Scientist: The site on this Bacillus carbon monoxide dehydrogenase mixes strand backbone, small nonpolar side chains and long, positively charged ones. How does a 73-residue minibinder suit all of them?

The target sequence: MAKGTNLMELQVPLDHTWNFISDINNWAPLITGYVAHKIIDDRHSTWRLHGDLGVVKRYINLNVKITEWQEHDKISFTIASPTNKLVGSGFFHAKAIDSSKTRITSELELKATGKGAFIFNGAMKPFVPKMTRRLTEAIANNLVGNYR

The starting binder: MRELEEFSAEVKNGILHISLRYKDRTAPETFVTSQSDEEEVLENFPFFFPDALRFDEENREKLKEVIREWKSQ

Colleague: At the start, its third strand pairs with a target strand through backbone hydrogen bonds, and its first helix lies against the neighbouring side chains. Every structure and effect here is a prediction, with no measurement behind it.

Scientist: The first step is F48M, in that helix. Binder F48 rests on target A36, H37, K38, T46, W47 and R48, and its backbone hydrogen-bonds to K38. Is binding worse or better?

Colleague: Much worse, the prediction says, with no reliable placement on the target. Flexible methionine probably cannot cover this patch as a flat ring does.

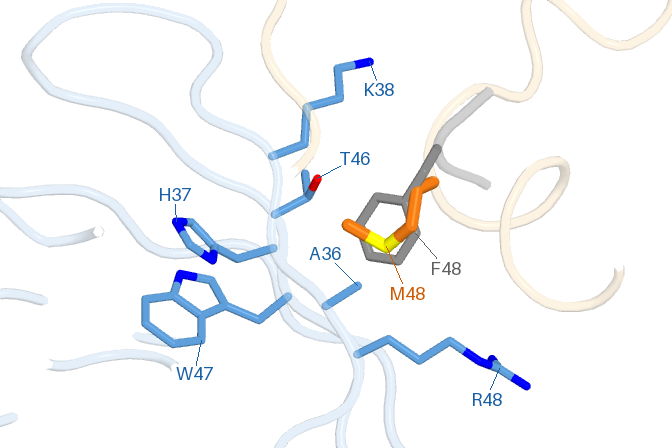
F48M beside target A36, K38 and R48, with the old side chain gray, the new one orange and target residues blue. These views use one predicted model apiece and draw its polar contacts as dashes; the text counts only contacts that most of the models share.

Scientist: Next come E29H and T33Y, in the third strand. Binder E29 forms a salt bridge with target K38, while binder T33 touches target A36 and hydrogen-bonds to the V35 backbone. Do they leave binding intact?

Colleague: No, they are predicted to impair it severely, and the pose becomes uncertain. Histidine gives up the negative charge and tyrosine may crowd the strand; either could be responsible.

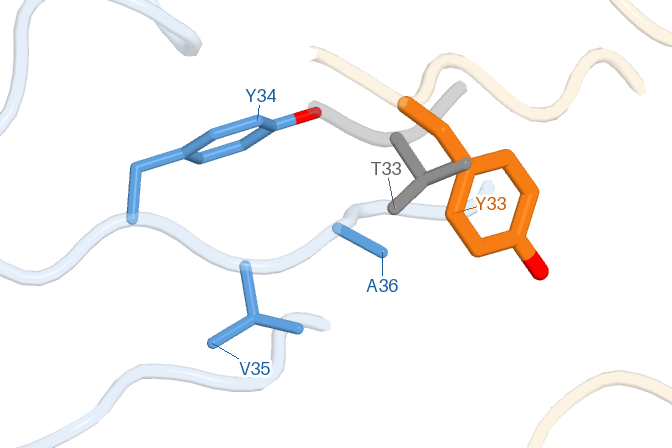
T33Y near target Y34, V35 and A36.

Scientist: Binder loop residue S34 touches target Y34 and hydrogen-bonds to the Y34 and V35 backbones. The binder's helical F47 grazes target W47 and N61. What consequence do S34L and F47Y have?

Colleague: Predicted binding becomes weaker, with no dependable pose. Leucine may be too bulky here, but tyrosine's added hydroxyl could also matter.

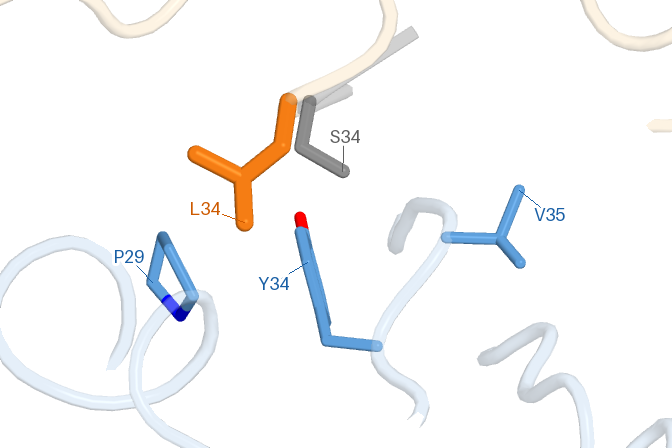
S34L near target P29, Y34 and V35.

Scientist: Binder Q35, in the same loop, lies against target V35. Is Q35S, with F47E at that lightly touching ring, an improvement?

Colleague: No, it is a predicted step backward, and the docking is unclear. Both replacements remove carbon surface that could cover the target.

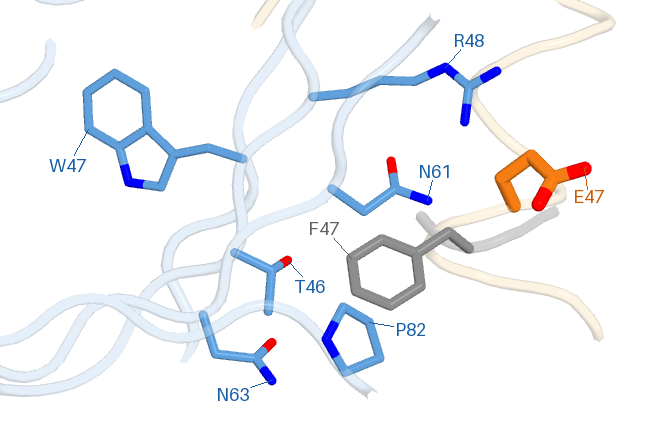
F47E near target W47, R48 and N61.

Scientist: Binder T30 pairs its backbone with target I39. Is the effect of T30N, with F48E on the broad patch around target A36, positive, negative or null?

Colleague: Strongly negative for predicted affinity, with no trustworthy pose. Asparagine suits strands less than threonine does, and glutamate puts charge where a ring was packed, despite the positive neighbours.

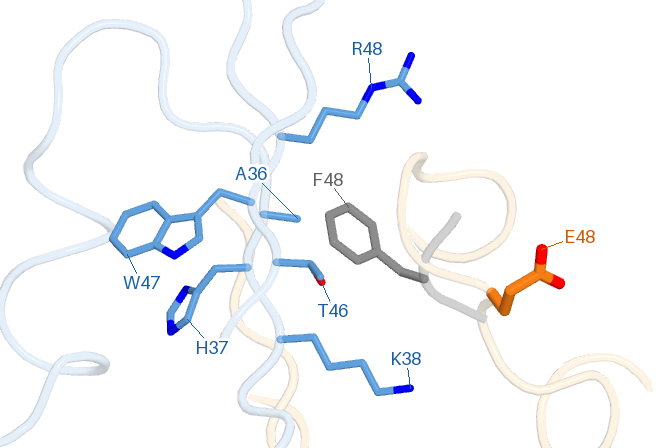
F48E near target A36, K38 and R48.

Scientist: Would S34T, at the serine beside target Y34 and V35, disrupt binding?

Colleague: No, it greatly enhances predicted binding and is carried forward. Binder T34 keeps the packing on target Y34 and the backbone bond with V35, loses the bond to Y34, and reaches P29. Binder F31 also gains contact with target K38. The added methyl probably fills a small gap by the proline.

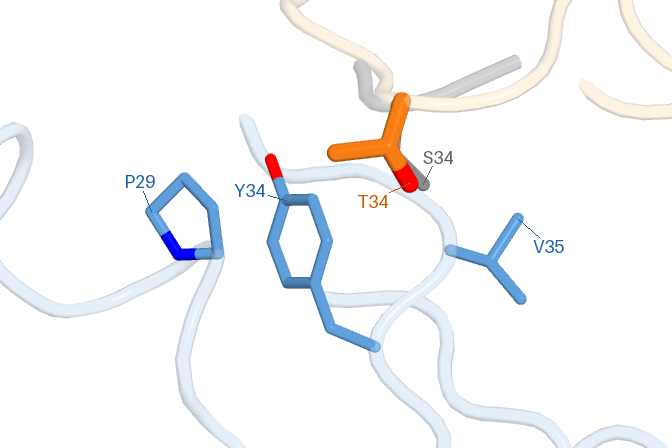
S34T beside target P29, Y34 and V35.

Scientist: With T34 in place, binder F48 still covers target A36, H37, K38, T46 and R48. Is binding worse or better with F48M now?

Colleague: Predicted binding is far worse than for the best design so far, and the pose is unresolved. The improved loop apparently cannot compensate for the ring.

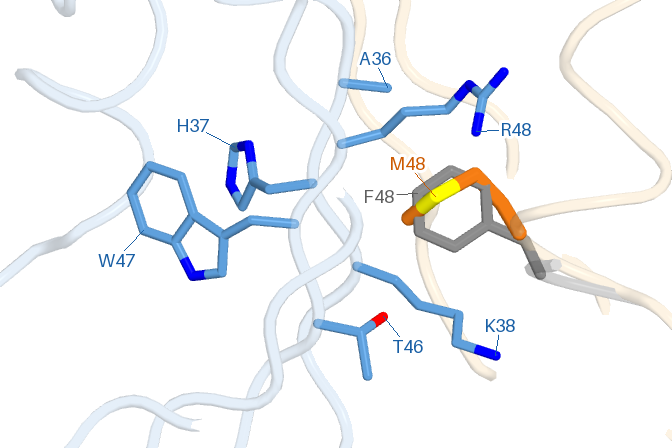
F48M among target A36, K38, T46 and R48.

Scientist: Do E29P and F48Y, at the salt bridge to target K38 and the ring beside it, leave binding intact?

Colleague: No, the modelled damage is large, with no convincing placement. Proline removes the charge and can distort a strand, while tyrosine may bury a hydroxyl. Their shares cannot be separated.

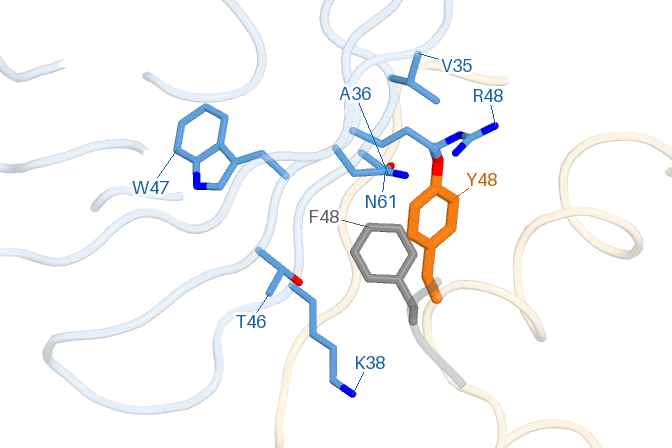
F48Y near target A36, K38, T46 and R48.

Scientist: In the binder's third strand, F31 touches target A36 and K38, and T33 meets target V35 and A36. What follows from F31D with T33S?

Colleague: Binding is expected to become much weaker, and the pose is in doubt. Both replacements likely strip nonpolar cover from target A36 and make the strand less stable.

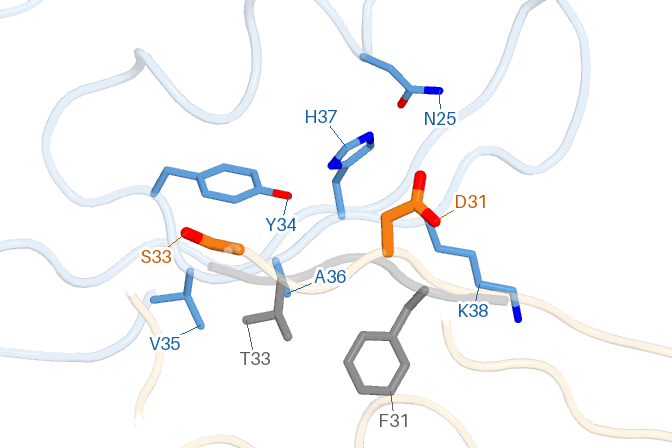
F31D and T33S laid onto the earlier design's pose, near target V35, A36 and K38.

Scientist: Binder L4, in a loop, and I18, in the second strand, have no lasting target contact. Is L4I with I18V an improvement?

Colleague: Yes, a predicted improvement, and both are kept. Neither new residue settles against the target, so contacts do not explain it. The binder's own packing may change.

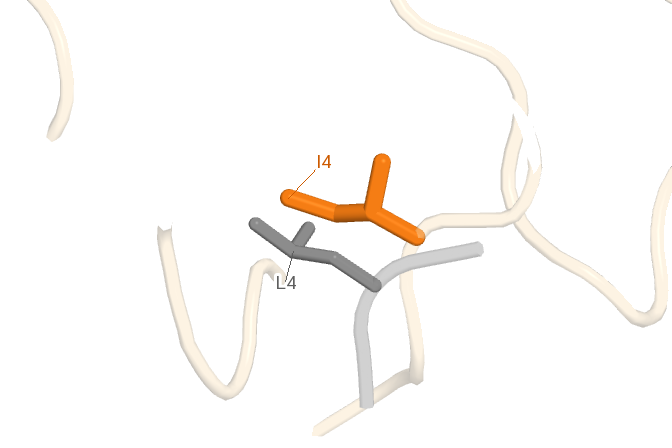
L4I, with no target residue close enough to be drawn.

Scientist: How does Q35R with F48Y affect affinity? Binder Q35 still touches target V35, and F48 the patch around target A36.

Colleague: The predicted effect is strongly negative, with no settled pose. Arginine adds positive charge near an already positive surface. Tyrosine at 48 is again suspect, though it has not appeared alone.

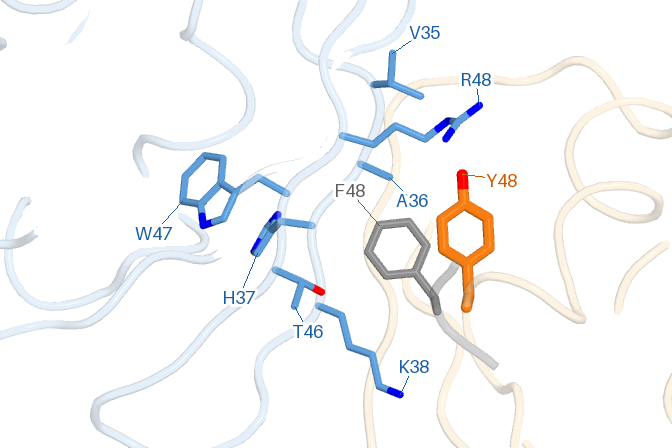
F48Y near target A36, H37, K38 and R48.

Scientist: Would E29M with F48S disrupt binding? Both original binder residues lean on target K38, the glutamate also pairing with its charge.

Colleague: Yes, severely in the prediction, which finds no firm placement. Methionine cannot form the salt bridge, and serine probably leaves the ring's space empty.

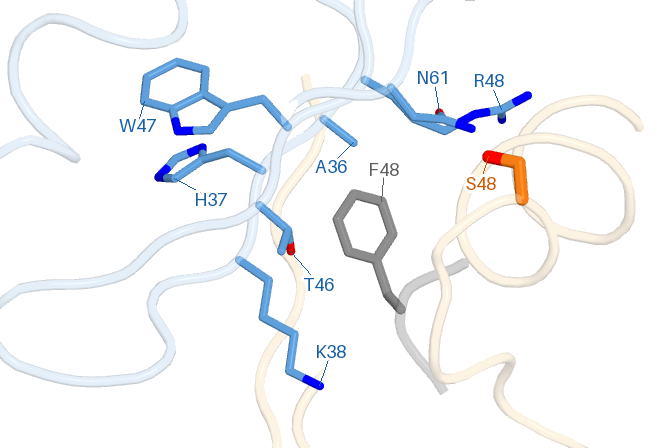
F48S laid onto the earlier design's pose, near target A36, K38 and R48.

Scientist: Binder F47 now rests on target R48 and N61. Is binding worse or better with F47E alone?

Colleague: Far worse, as modelled. E47 only brushes those residues. Binder F31 loses target K38, while binder T30, F48 and F49 gain contact with target I39, W47 and K38, respectively. The ring's packing seems worth more than a negative charge near the arginine.

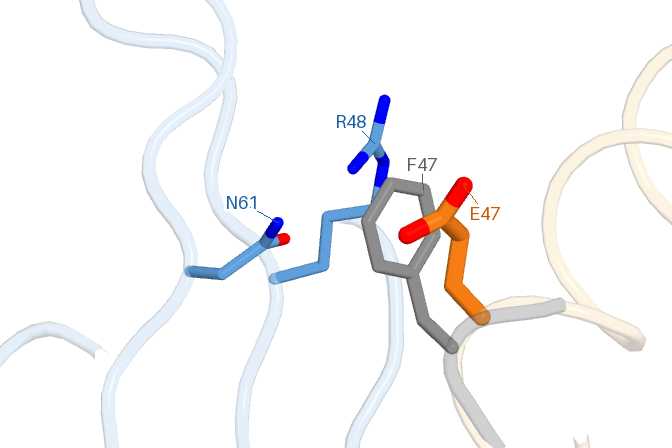
F47E beside target R48 and N61.

Scientist: Binder I15, in the second strand, touches target P29, and binder T30 skims target K38 and I39. Do I15L and T30S leave binding intact?

Colleague: Yes, they improve predicted binding, and both go forward. L15 reaches target N25 as well as P29. S30 only skims target K38, and binder E29 stops packing against that lysine. Leucine's shape may fit the target helix better, but neither replacement is isolated.

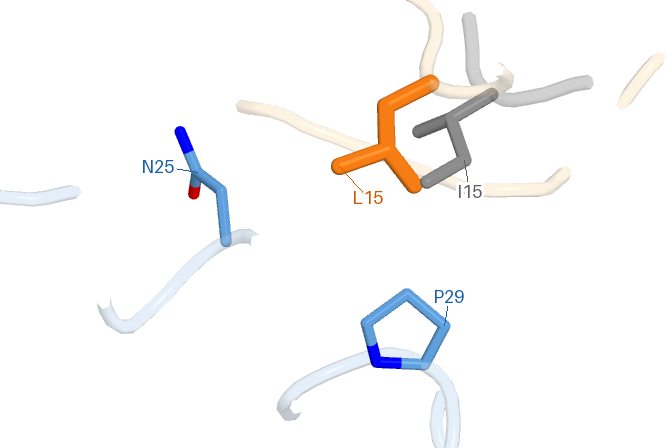
I15L beside target N25 and P29.

Scientist: What consequence do I4L and Q35Y have? Binder I4 has no regular target contact, and Q35 lies on target V35.

Colleague: Computed binding becomes much weaker. Y35 still touches target V35, L4 stays clear, and target K38 trades binder F31 for F49. These small shifts do not readily explain so large a loss.

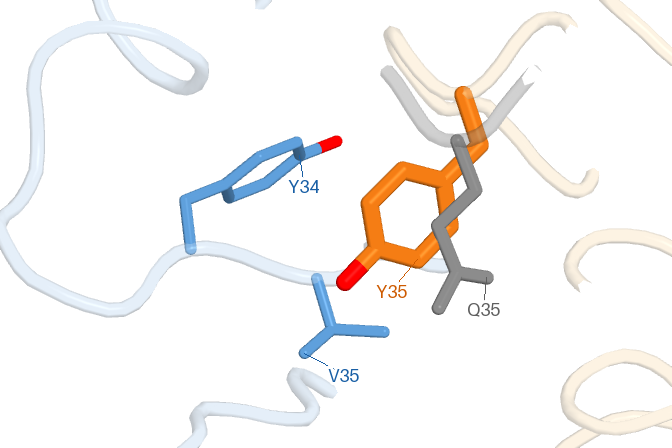
Q35Y beside target Y34 and V35.

Scientist: Is Q35D, again facing target V35, an improvement when joined by K71R, off the interface in the binder's second helix?

Colleague: No, it is predicted to fall far behind the best design so far. Neither new residue holds a target contact. Binder F48 loses target T46, although binder E29 regains packing on target K38. Aspartate may be too short and polar to cover the valine.

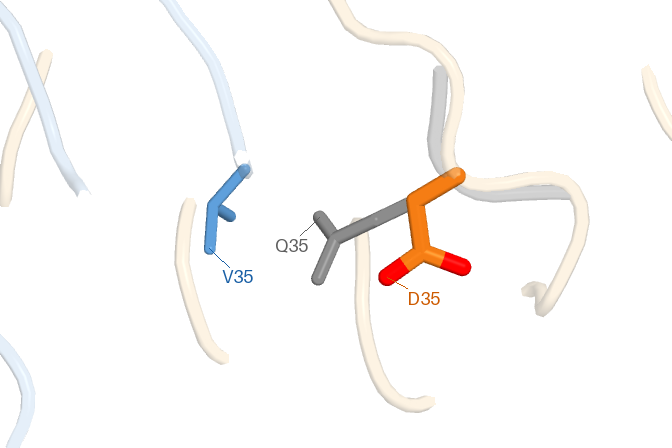
Q35D near target V35.

Scientist: Binder L15 covers target N25 and P29, and binder T33 touches target A36 and bonds to the V35 backbone. Is the effect of L15Q with T33A positive, negative or null?

Colleague: Strongly negative in the prediction, without a credible pose. Glutamine makes a nonpolar contact polar, and alanine removes threonine's hydroxyl and branching. Either might loosen the fit.

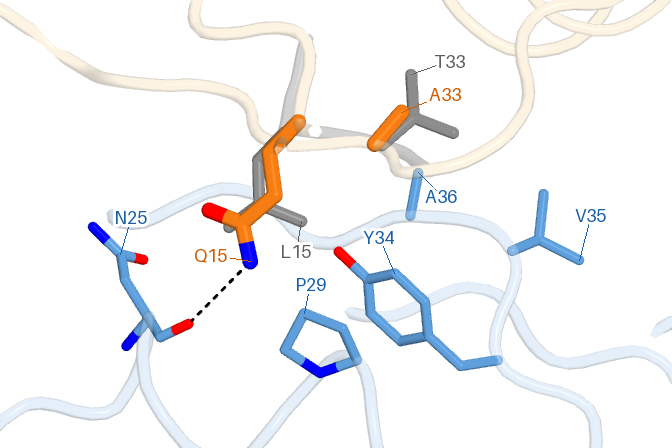
L15Q and T33A near target N25, P29, V35 and A36.

Scientist: Would F47E with F48M disrupt binding? Binder F47 now touches target T46 and N61, and F48 spans target A36, H37, K38, T46 and R48.

Colleague: Yes, predicted binding is badly disrupted. E47 forms a salt bridge with target R48 and a hydrogen bond to N61. M48 keeps its backbone bond to target K38 but no longer packs on it or on T46. The new polar bonds apparently cannot repay the loss of both rings.

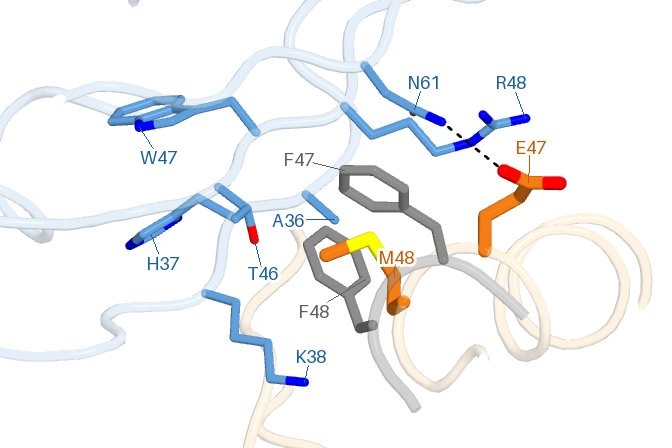
F47E and F48M near target K38, T46, R48 and N61.

Scientist: Which design comes out best overall?

Colleague: The one carrying L4I, I15L, I18V, T30S and S34T. It is predicted to bind far better than the start, with a confidently modelled interface.

Its sequence: MREIEEFSAEVKNGLLHVSLRYKDRTAPESFVTTQSDEEEVLENFPFFFPDALRFDEENREKLKEVIREWKSQ

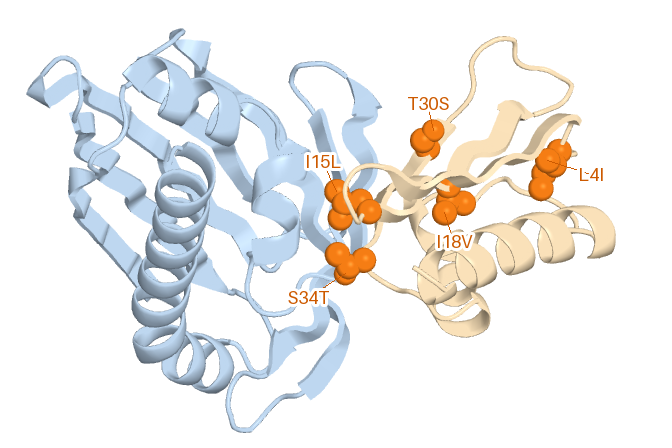
The final complex, with the target pale blue, the binder pale orange and side chains that differ from the start as orange spheres.

Scientist: What does this target want from a binder?

Colleague: The predictions favor phenylalanine at binder 48, spread between target A36, K38 and R48, and another at 47, by target T46 and N61. They favor threonine at binder 34, against target P29 and Y34. Those preferences have support from single replacements.

The strand and loop contribute too: binder V32 pairs with target H37, F31 and T33 cover A36, E29 complements K38, and Q35 rests on V35. Nonpolar binder L15 meets target N25 and P29, and binder N44 hydrogen-bonds to target R48. These preferences are less certain, since those positions changed only in pairs or not at all. Above all, the predictions favor close nonpolar packing around the paired strands, and they weigh against trading the aromatic rings for flexible or acidic side chains, even when a salt bridge results.